User: A phenylalanine on one of the target's strands marks a hydrophobic patch with lysines and arginines nearby. The target is a cytidyltransferase-like domain-containing protein from unclassified Candidatus Gracilibacteria, paired with a 63-residue minibinder.

Target: MFENREKNMQKGKTKIFKTGMVFGTFDLFHAGHEFYICEAKKHCENLVVVVARDARVLSGKGFLPNENEDLRREKIAKFLEKKFGENPGNHAIIGDEKNIFAPIEQFSPEILFFGYDQKVPEKILSEKFPNIQTMRIGSYFPEKFKSSILRKNLEKNPEK

Starting binder: DIEEYYEMFAEYFDESDGDDDDGEFSYFSIELFKDYIKEKFGVEINEELFKMFKKRYKEKKKQ

Predicted complex (target, then binder):
């Protein structure tokens, strides 16, 4: 797979993907989540936001999210409608109970988005889904929600 | 072999430019790695072992 940096230099000349997808917990939905979704949406006609199930968050972290999966999904669905209007191609869904890849099978995204600071095993991803593109969303945290996310990042990586 | 699985974890996540913490490891990426190990070796990495991998990885990166 070849990554073409020249095509990323000018969005008007780069492909706008038909369907893009993000995965996340999106607990306590805030301006940082809104920025991330909006930046991803700039690159695709339809955006599918996959919200992690409570059970998967519990399994991974040892405790439940502050908001249950239905509420987390509903907040994102309302944000998508408010921000981008009614678009039947935009979805906020809850991930599958057994097959975390079921949303990819259902929606056939052309691209997956990840935050600039997220750890992603990119070689495994390209082996499993060789025809799906990936893109890092440039991270900008406005002063307001930046203080909550930046404090966490500074405590773990002060030089970033 | 636990050490082998950790070495693969570290190798595949080292190629990422992202910062590392519990809230910033992609939920999708964690499951992708677990799926890869299960498919390749027939072994399911439990949550306790994966937490140990994340902790060990973060401690290595602080050096």
């Amino acid at each position: 797979m070849f990554e073409n940096r020249e095509k990323n230099m000018q969005k008007g000349k780069t492909k706008i993907f038909k369907t893009g997808m993000v995965f996340g917990t999106f607990d306590l939905f805030h301006a940082g989540h809104e920025f991330y979704i909006c930046e991803a949406k700039k690159h695709c006609e339809n955006l599918v936001v996959v919200v992690a199930r409570d059970a998967r968050v519990l399994s991974g972290k040892g405790f439940l999210p502050n908001e249950n999966e239905d509420l987390r999904r509903e907040k994102i669905a309302k944000f998508l409608e408010k921000k981008f209007g009614e678009n039947p191609g935009n979805h906020a869904i809850i991930g599958d109970e057994k097959n975390i890849f079921a949303p990819i099978e259902q929606f056939s995204p052309e691209i997956l988005f990840f935050g600039y600071d997220q750890k992603v095993p990119e070689k495994i991803l390209s082996e499993k889904f060789p025809n799906i593109q990936t893109m890092r969303i440039g991270s900008y945290f406005p002063e307001k929600f930046k203080s909550s996310i930046l404090r966490k990042n500074l405590e773990k990586n002060p030089e970033k | 072999d636990i050490e082998e699985y950790y070495e693969m974890f570290a190798e595949y996540f080292d190629e990422s430019d992202g910062d590392d913490d519990d809230g910033e490891f992609s939920y999708f990426s964690i499951e992708l790695f677990k799926d890869y190990i299960k498919e390749k070796f027939g072994v399911e990495i439990n949550e306790e072992l994966f937490k140990m991998f994340k902790k060990r990885y973060k401690e290595k990166k602080k050096q």

How do they meet?

Advisor: Every structure and outcome here is a prediction, with no binding measurement behind it. The binder's second helix sets Phe28 against that phenylalanine, target Phe23, while its first helix and the following loop run along target residues 117 to 124. This design is the initial baseline.

User: What do Asp20→Gly and Lys51→Gln do in the binder?

Advisor: The design scores below the baseline. Loop residue Asp20 originally rests on target Lys119, and Lys51, in the third helix, grazes target Gly62. The variant has no reliable placement, and neither replacement can be blamed alone.

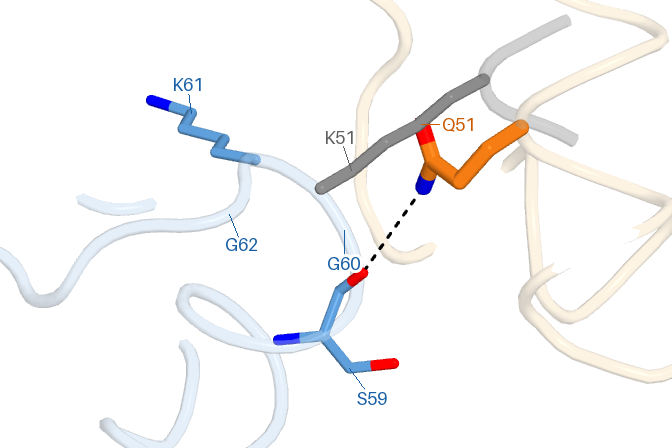
Lys51→Gln near target Ser59, Gly60, Lys61 and Gly62, with the old side chain gray, the new one orange and target residues blue. In every panel, a dashed line is a polar contact in that particular model; some don't hold up in repeat predictions, and the text doesn't count them.

User: And Ser29→Asp?

Advisor: It is predicted to impair binding. Ser29, in the second helix, hydrogen-bonds to the backbone of target Lys119 and touches Pro121. Aspartate's position is uncertain, but it probably cannot replace a small hydroxyl that can donate a hydrogen bond.

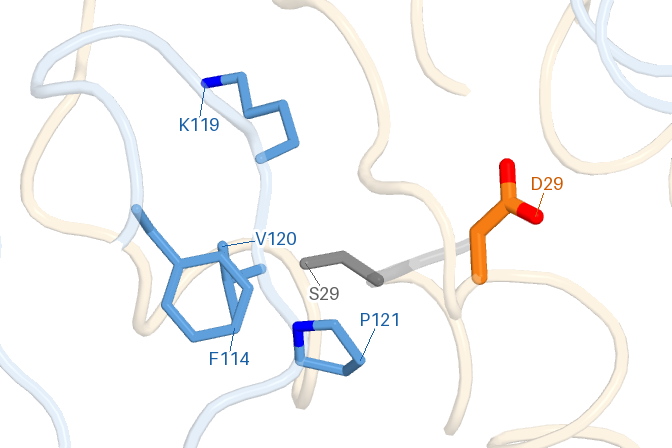
Ser29→Asp near target Phe114, Lys119, Val120 and Pro121.

User: What about Asp17→Arg?

Advisor: That comes out behind. This loop aspartate only brushes target Tyr116 and Arg136. A positive charge near Arg136 may be repelled, though no dependable structure shows it.

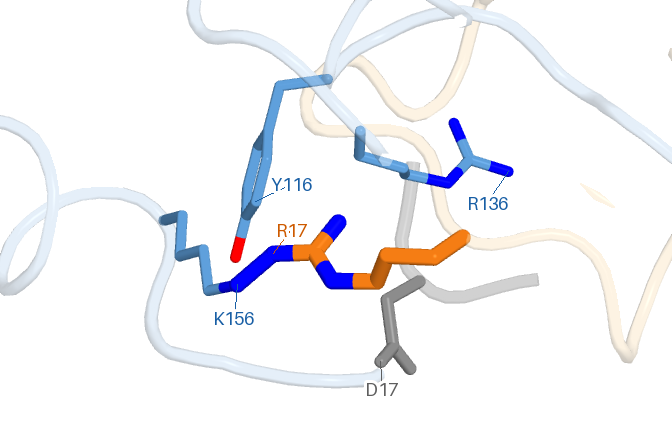
Asp17→Arg with target Tyr116, Arg136 and Lys156.

User: How does Tyr12→Phe fare with Glu47→Asn?

Advisor: The pair is less likely to bind, by the model. Tyr12, in the first helix, lies against target Lys123 and Ile124, and Glu47, in the third, hydrogen-bonds to target Ser59. The new contacts are unresolved, and either replacement could be responsible.

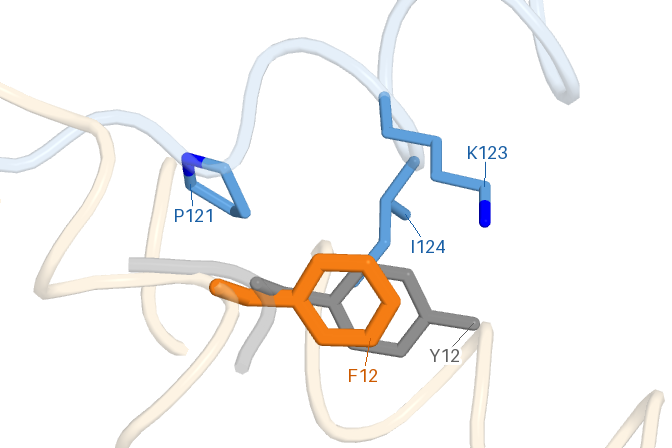
Tyr12→Phe with target Pro121, Lys123 and Ile124.

User: And Gly18→Lys with Glu39→Asp?

Advisor: This scores below the baseline. Gly18, in the loop, skims target residues 116 to 119 and Arg136, while Glu39, in the second helix, just reaches target Lys128. Lysine adds bulk near positive charges and aspartate shortens the reach, but without a trustworthy pose both explanations are guesses.

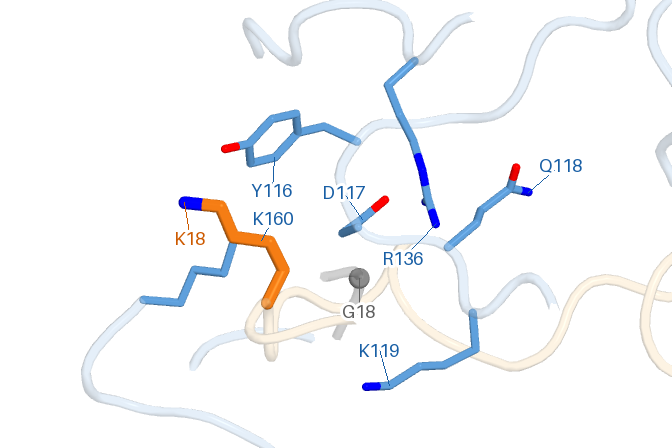
Gly18→Lys laid onto the earlier pose, near target Tyr116, Asp117, Gln118, Lys119 and Arg136.

User: What does Tyr12→Phe do alone?

Advisor: It comes out behind. Phenylalanine keeps the ring and drops the hydroxyl, yet the binder no longer settles convincingly. Tyrosine's packing against target Lys123 and Ile124 does not explain why.

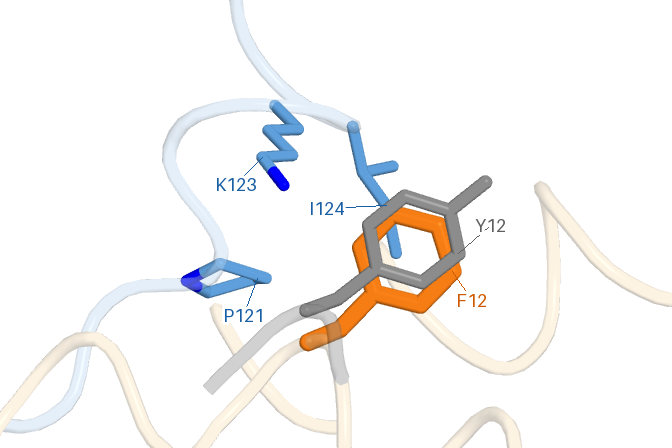
Tyr12→Phe beside target Pro121, Lys123 and Ile124.

User: What about Asp19→Glu with Asp20→Gly?

Advisor: The design scores about level, so the baseline stays. Position 19 trades packing on target Asp117 for a hydrogen bond to Tyr116. Gly20 gives up the contact with target Lys119, and binder Ser16 loses its bond to target Arg136. Gains and losses may cancel.

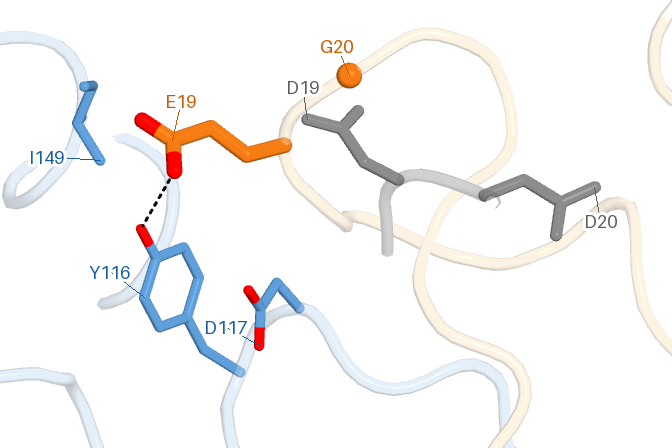
Asp19→Glu and Asp20→Gly, with the old binder laid onto the new pose, near target Tyr116, Asp117 and Ile149.

User: And Phe28→Leu with Tyr36→Glu?

Advisor: Together they are predicted to impair binding. Phe28 nestles among target Phe23, Phe101, Ile104, Leu112, Phe114 and Leu125, and Tyr36, along the same helix, covers target Ile124. No clear pose emerges, but both replacements plausibly sacrifice hydrophobic packing.

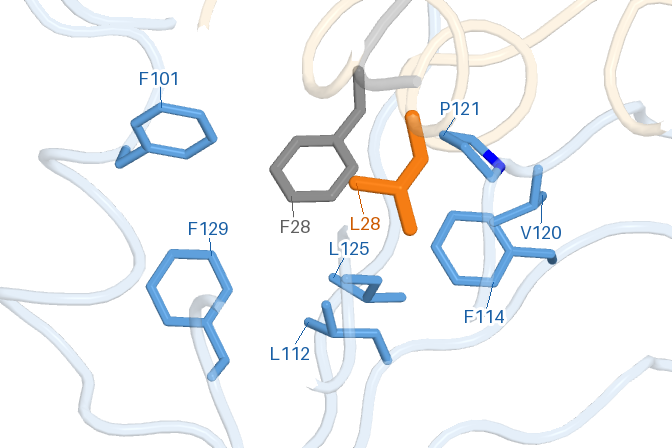
Phe28→Leu laid onto the earlier pose, among target Phe101, Leu112, Phe114 and Leu125.

User: And Phe28→Leu by itself?

Advisor: It scores far below the baseline, with no reliable placement. Leucine is hydrophobic too, so the pocket seems to need the ring's size or flat shape. The contacts do not explain why the drop is milder alongside Tyr36→Glu.

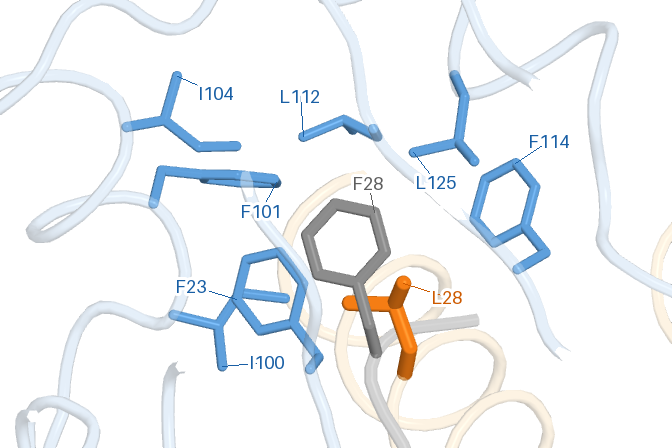
Phe28→Leu among target Phe23, Phe101, Ile104, Leu112, Phe114 and Leu125.

User: How about Leu32→Val?

Advisor: The design is much less likely to bind, by the model. Leu32, a helical turn from Phe28, contacts target Phe101, Ile124, Leu125 and Lys128. Valine's contacts are undetermined, but it is shorter and less suited to helices, and either could matter.

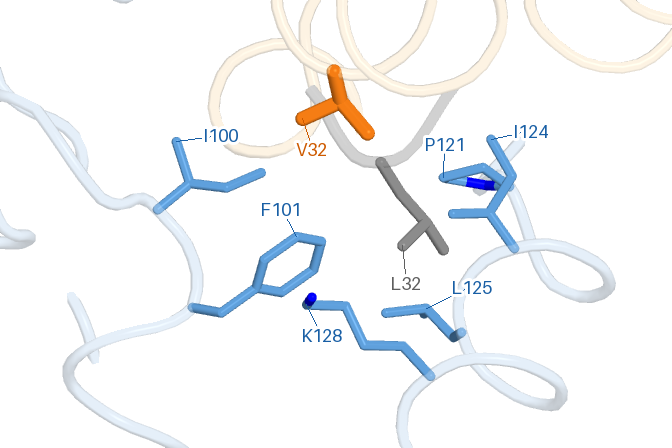
Leu32→Val among target Phe101, Ile124, Leu125 and Lys128.

User: What does Glu15→Arg do?

Advisor: It comes out behind in the prediction. Glu15, in the first helix, lightly touches target Glu122 and Lys123. The variant docks uncertainly, and reversing the charge near that lysine is one possible cause.

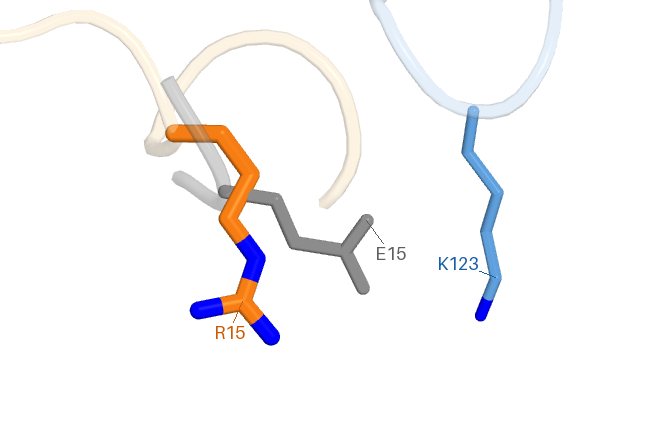
Glu15→Arg beside target Lys123.

User: And Leu32→Met?

Advisor: It scores below the baseline, less severely than valine, again without a dependable pose. Methionine has length, but leucine's branched shape may fit better between target Phe101 and Leu125.

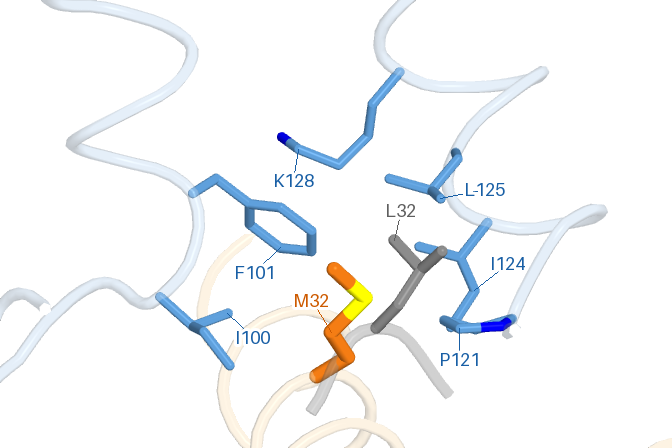
Leu32→Met among target Phe101, Ile124, Leu125 and Lys128.

User: What about Asp22→Thr with Phe28→Leu?

Advisor: This comes out far behind and cannot be placed reliably. Loop residue Asp22 has no lasting target contact to lose, and removing the Phe28 ring causes a large drop alone, so that probably suffices here.

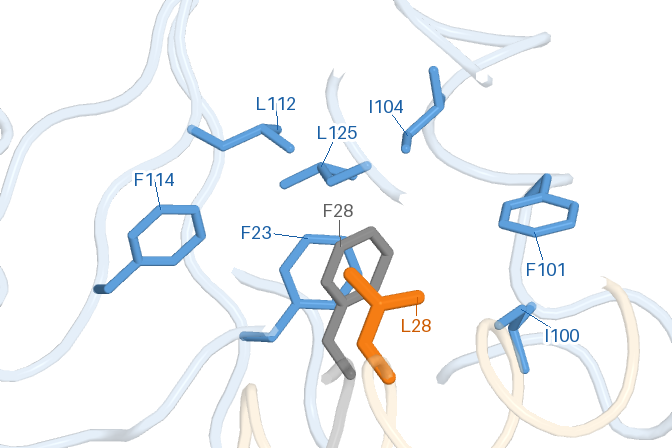
Phe28→Leu with target Phe23, Ile100, Phe101, Phe114 and Leu125.

User: How does Glu31→Asn fare?

Advisor: It is predicted to improve binding and becomes the baseline. Glu31, in the second helix, forms a salt bridge with target Arg56 and touches Ile100. Asparagine hydrogen-bonds to Arg56 and packs against both.

The pose shifts: binder Glu11 pairs with target Lys123, Tyr12 bonds to target Glu127, and Ser16 packs on target Val120. Meanwhile Ser16 loses its bond to target Arg136, Tyr27 its packing on target Arg56, and Phe28 its contact with target Phe101. The benefit may come from this overall reseating.

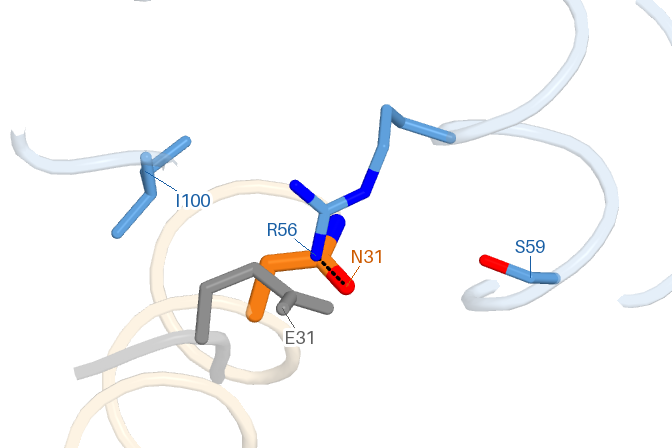
Glu31→Asn with target Arg56, Ser59 and Ile100.

User: And Tyr27→Phe?

Advisor: It scores below the new baseline. There, Tyr27 in the second helix touches target Phe23, Gly24, Ala52, Val57 and Ile100. Phenylalanine keeps only Gly24 and Ala52, and binder Glu47 stops packing on target Ser59. The hydroxyl may help seat the ring.

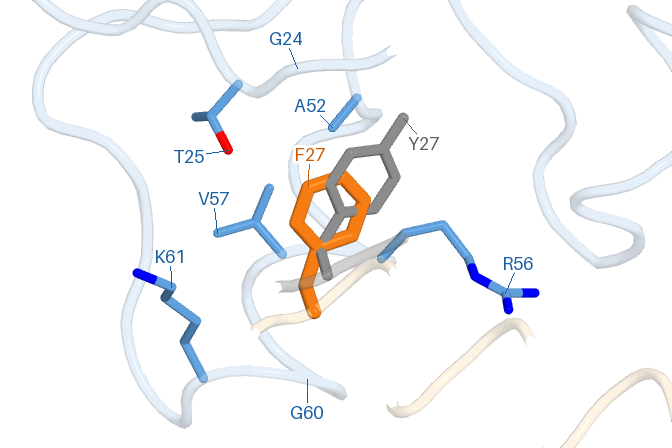
Tyr27→Phe near target Gly24, Ala52, Arg56 and Val57.

User: What about Gly23→Ala?

Advisor: The design comes out ahead and is carried forward. The loop glycine makes no consistent contact, whereas alanine rests on target Lys119. Binder Glu24 gains a backbone-to-backbone hydrogen bond with target Asp117, and binder Lys34 and Glu47 bond to the backbones of target Ser59 and Gly62, respectively. The methyl group may steady the loop.

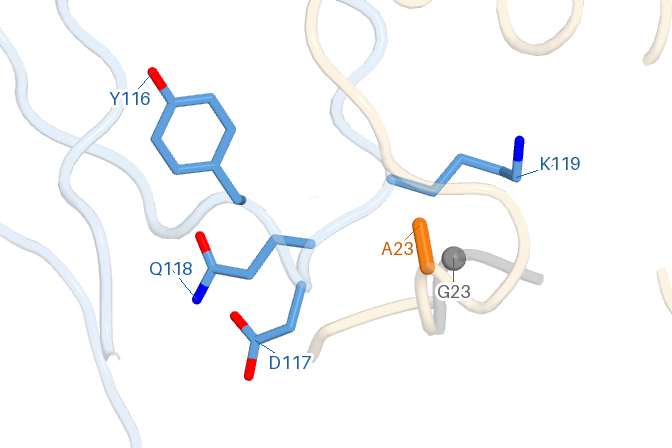
Gly23→Ala beside target Tyr116, Asp117, Gln118 and Lys119.

User: And Tyr12→Phe with Asp19→Glu?

Advisor: This design is more likely to bind, by the model, and both replacements stay. Position 12 loses its hydrogen bond to target Glu127 but adds Pro121 to its packing on Lys123 and Ile124. Position 19 goes from brushing target Tyr116 to a salt bridge with Arg136.

Binder Ser16 regains its bond to target Arg136, and Asp20 and Ala23 gain packing on target Tyr116 and Gln118, though binder Phe28, Leu32 and Tyr36 shed some packing. Since Tyr12→Phe alone sets the starting design back, glutamate's longer reach may drive the gain, but the baseline has changed and neither replacement is isolated here.

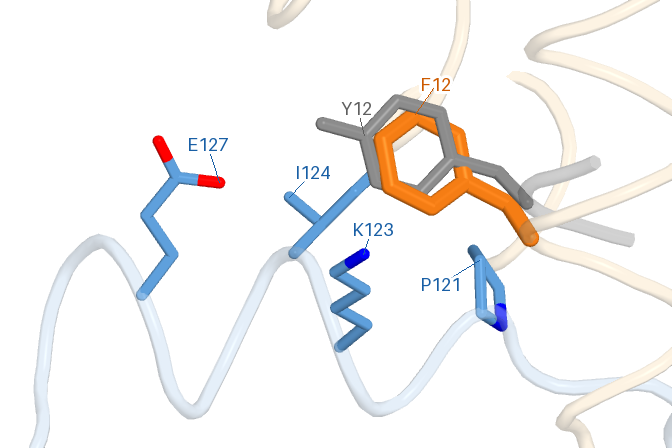
Tyr12→Phe with target Pro121, Lys123, Ile124 and Glu127.

User: Which design is best overall?

Advisor: The one carrying Glu31→Asn, Gly23→Ala, Tyr12→Phe and Asp19→Glu. It scores far above the start, with a confidently predicted interface.

Final binder: DIEEYYEMFAEFFDESDGEDDDAEFSYFSINLFKDYIKEKFGVEINEELFKMFKKRYKEKKKQ

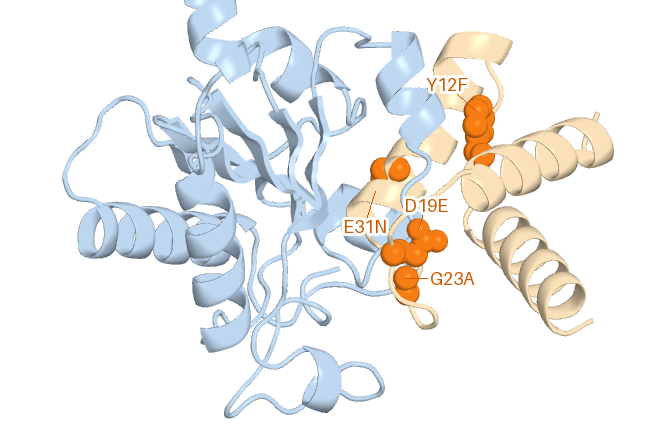
The final complex, with the target pale blue, the binder pale orange and side chains that differ from the start as orange spheres.

User: What does this target want from a binder?

Advisor: The predictions favor a hydrophobic helix face, with Phe28 against target Phe23 and Leu125, Leu32 against target Phe101 and Leu125, and Tyr27 against target Ala52 and Ile100. Beside these, they favor compact polar side chains: Ser29 for the backbone of target Lys119, and Asn31 for target Arg56.

In the loop, they favor alanine over glycine at 23, next to backbone pairing with the target. Around the edge, the best model pairs binder Glu11, Glu19, Asp35 and Glu39 with target Lys123, Arg136, Arg56 and Lys128, respectively.

They disfavor leucine at 28, valine or methionine at 32, phenylalanine at 27, aspartate at 29, and arginine at 15 or 17. Phenylalanine at 12 depends on context, coming out ahead only alongside Glu19, Ala23 and Asn31.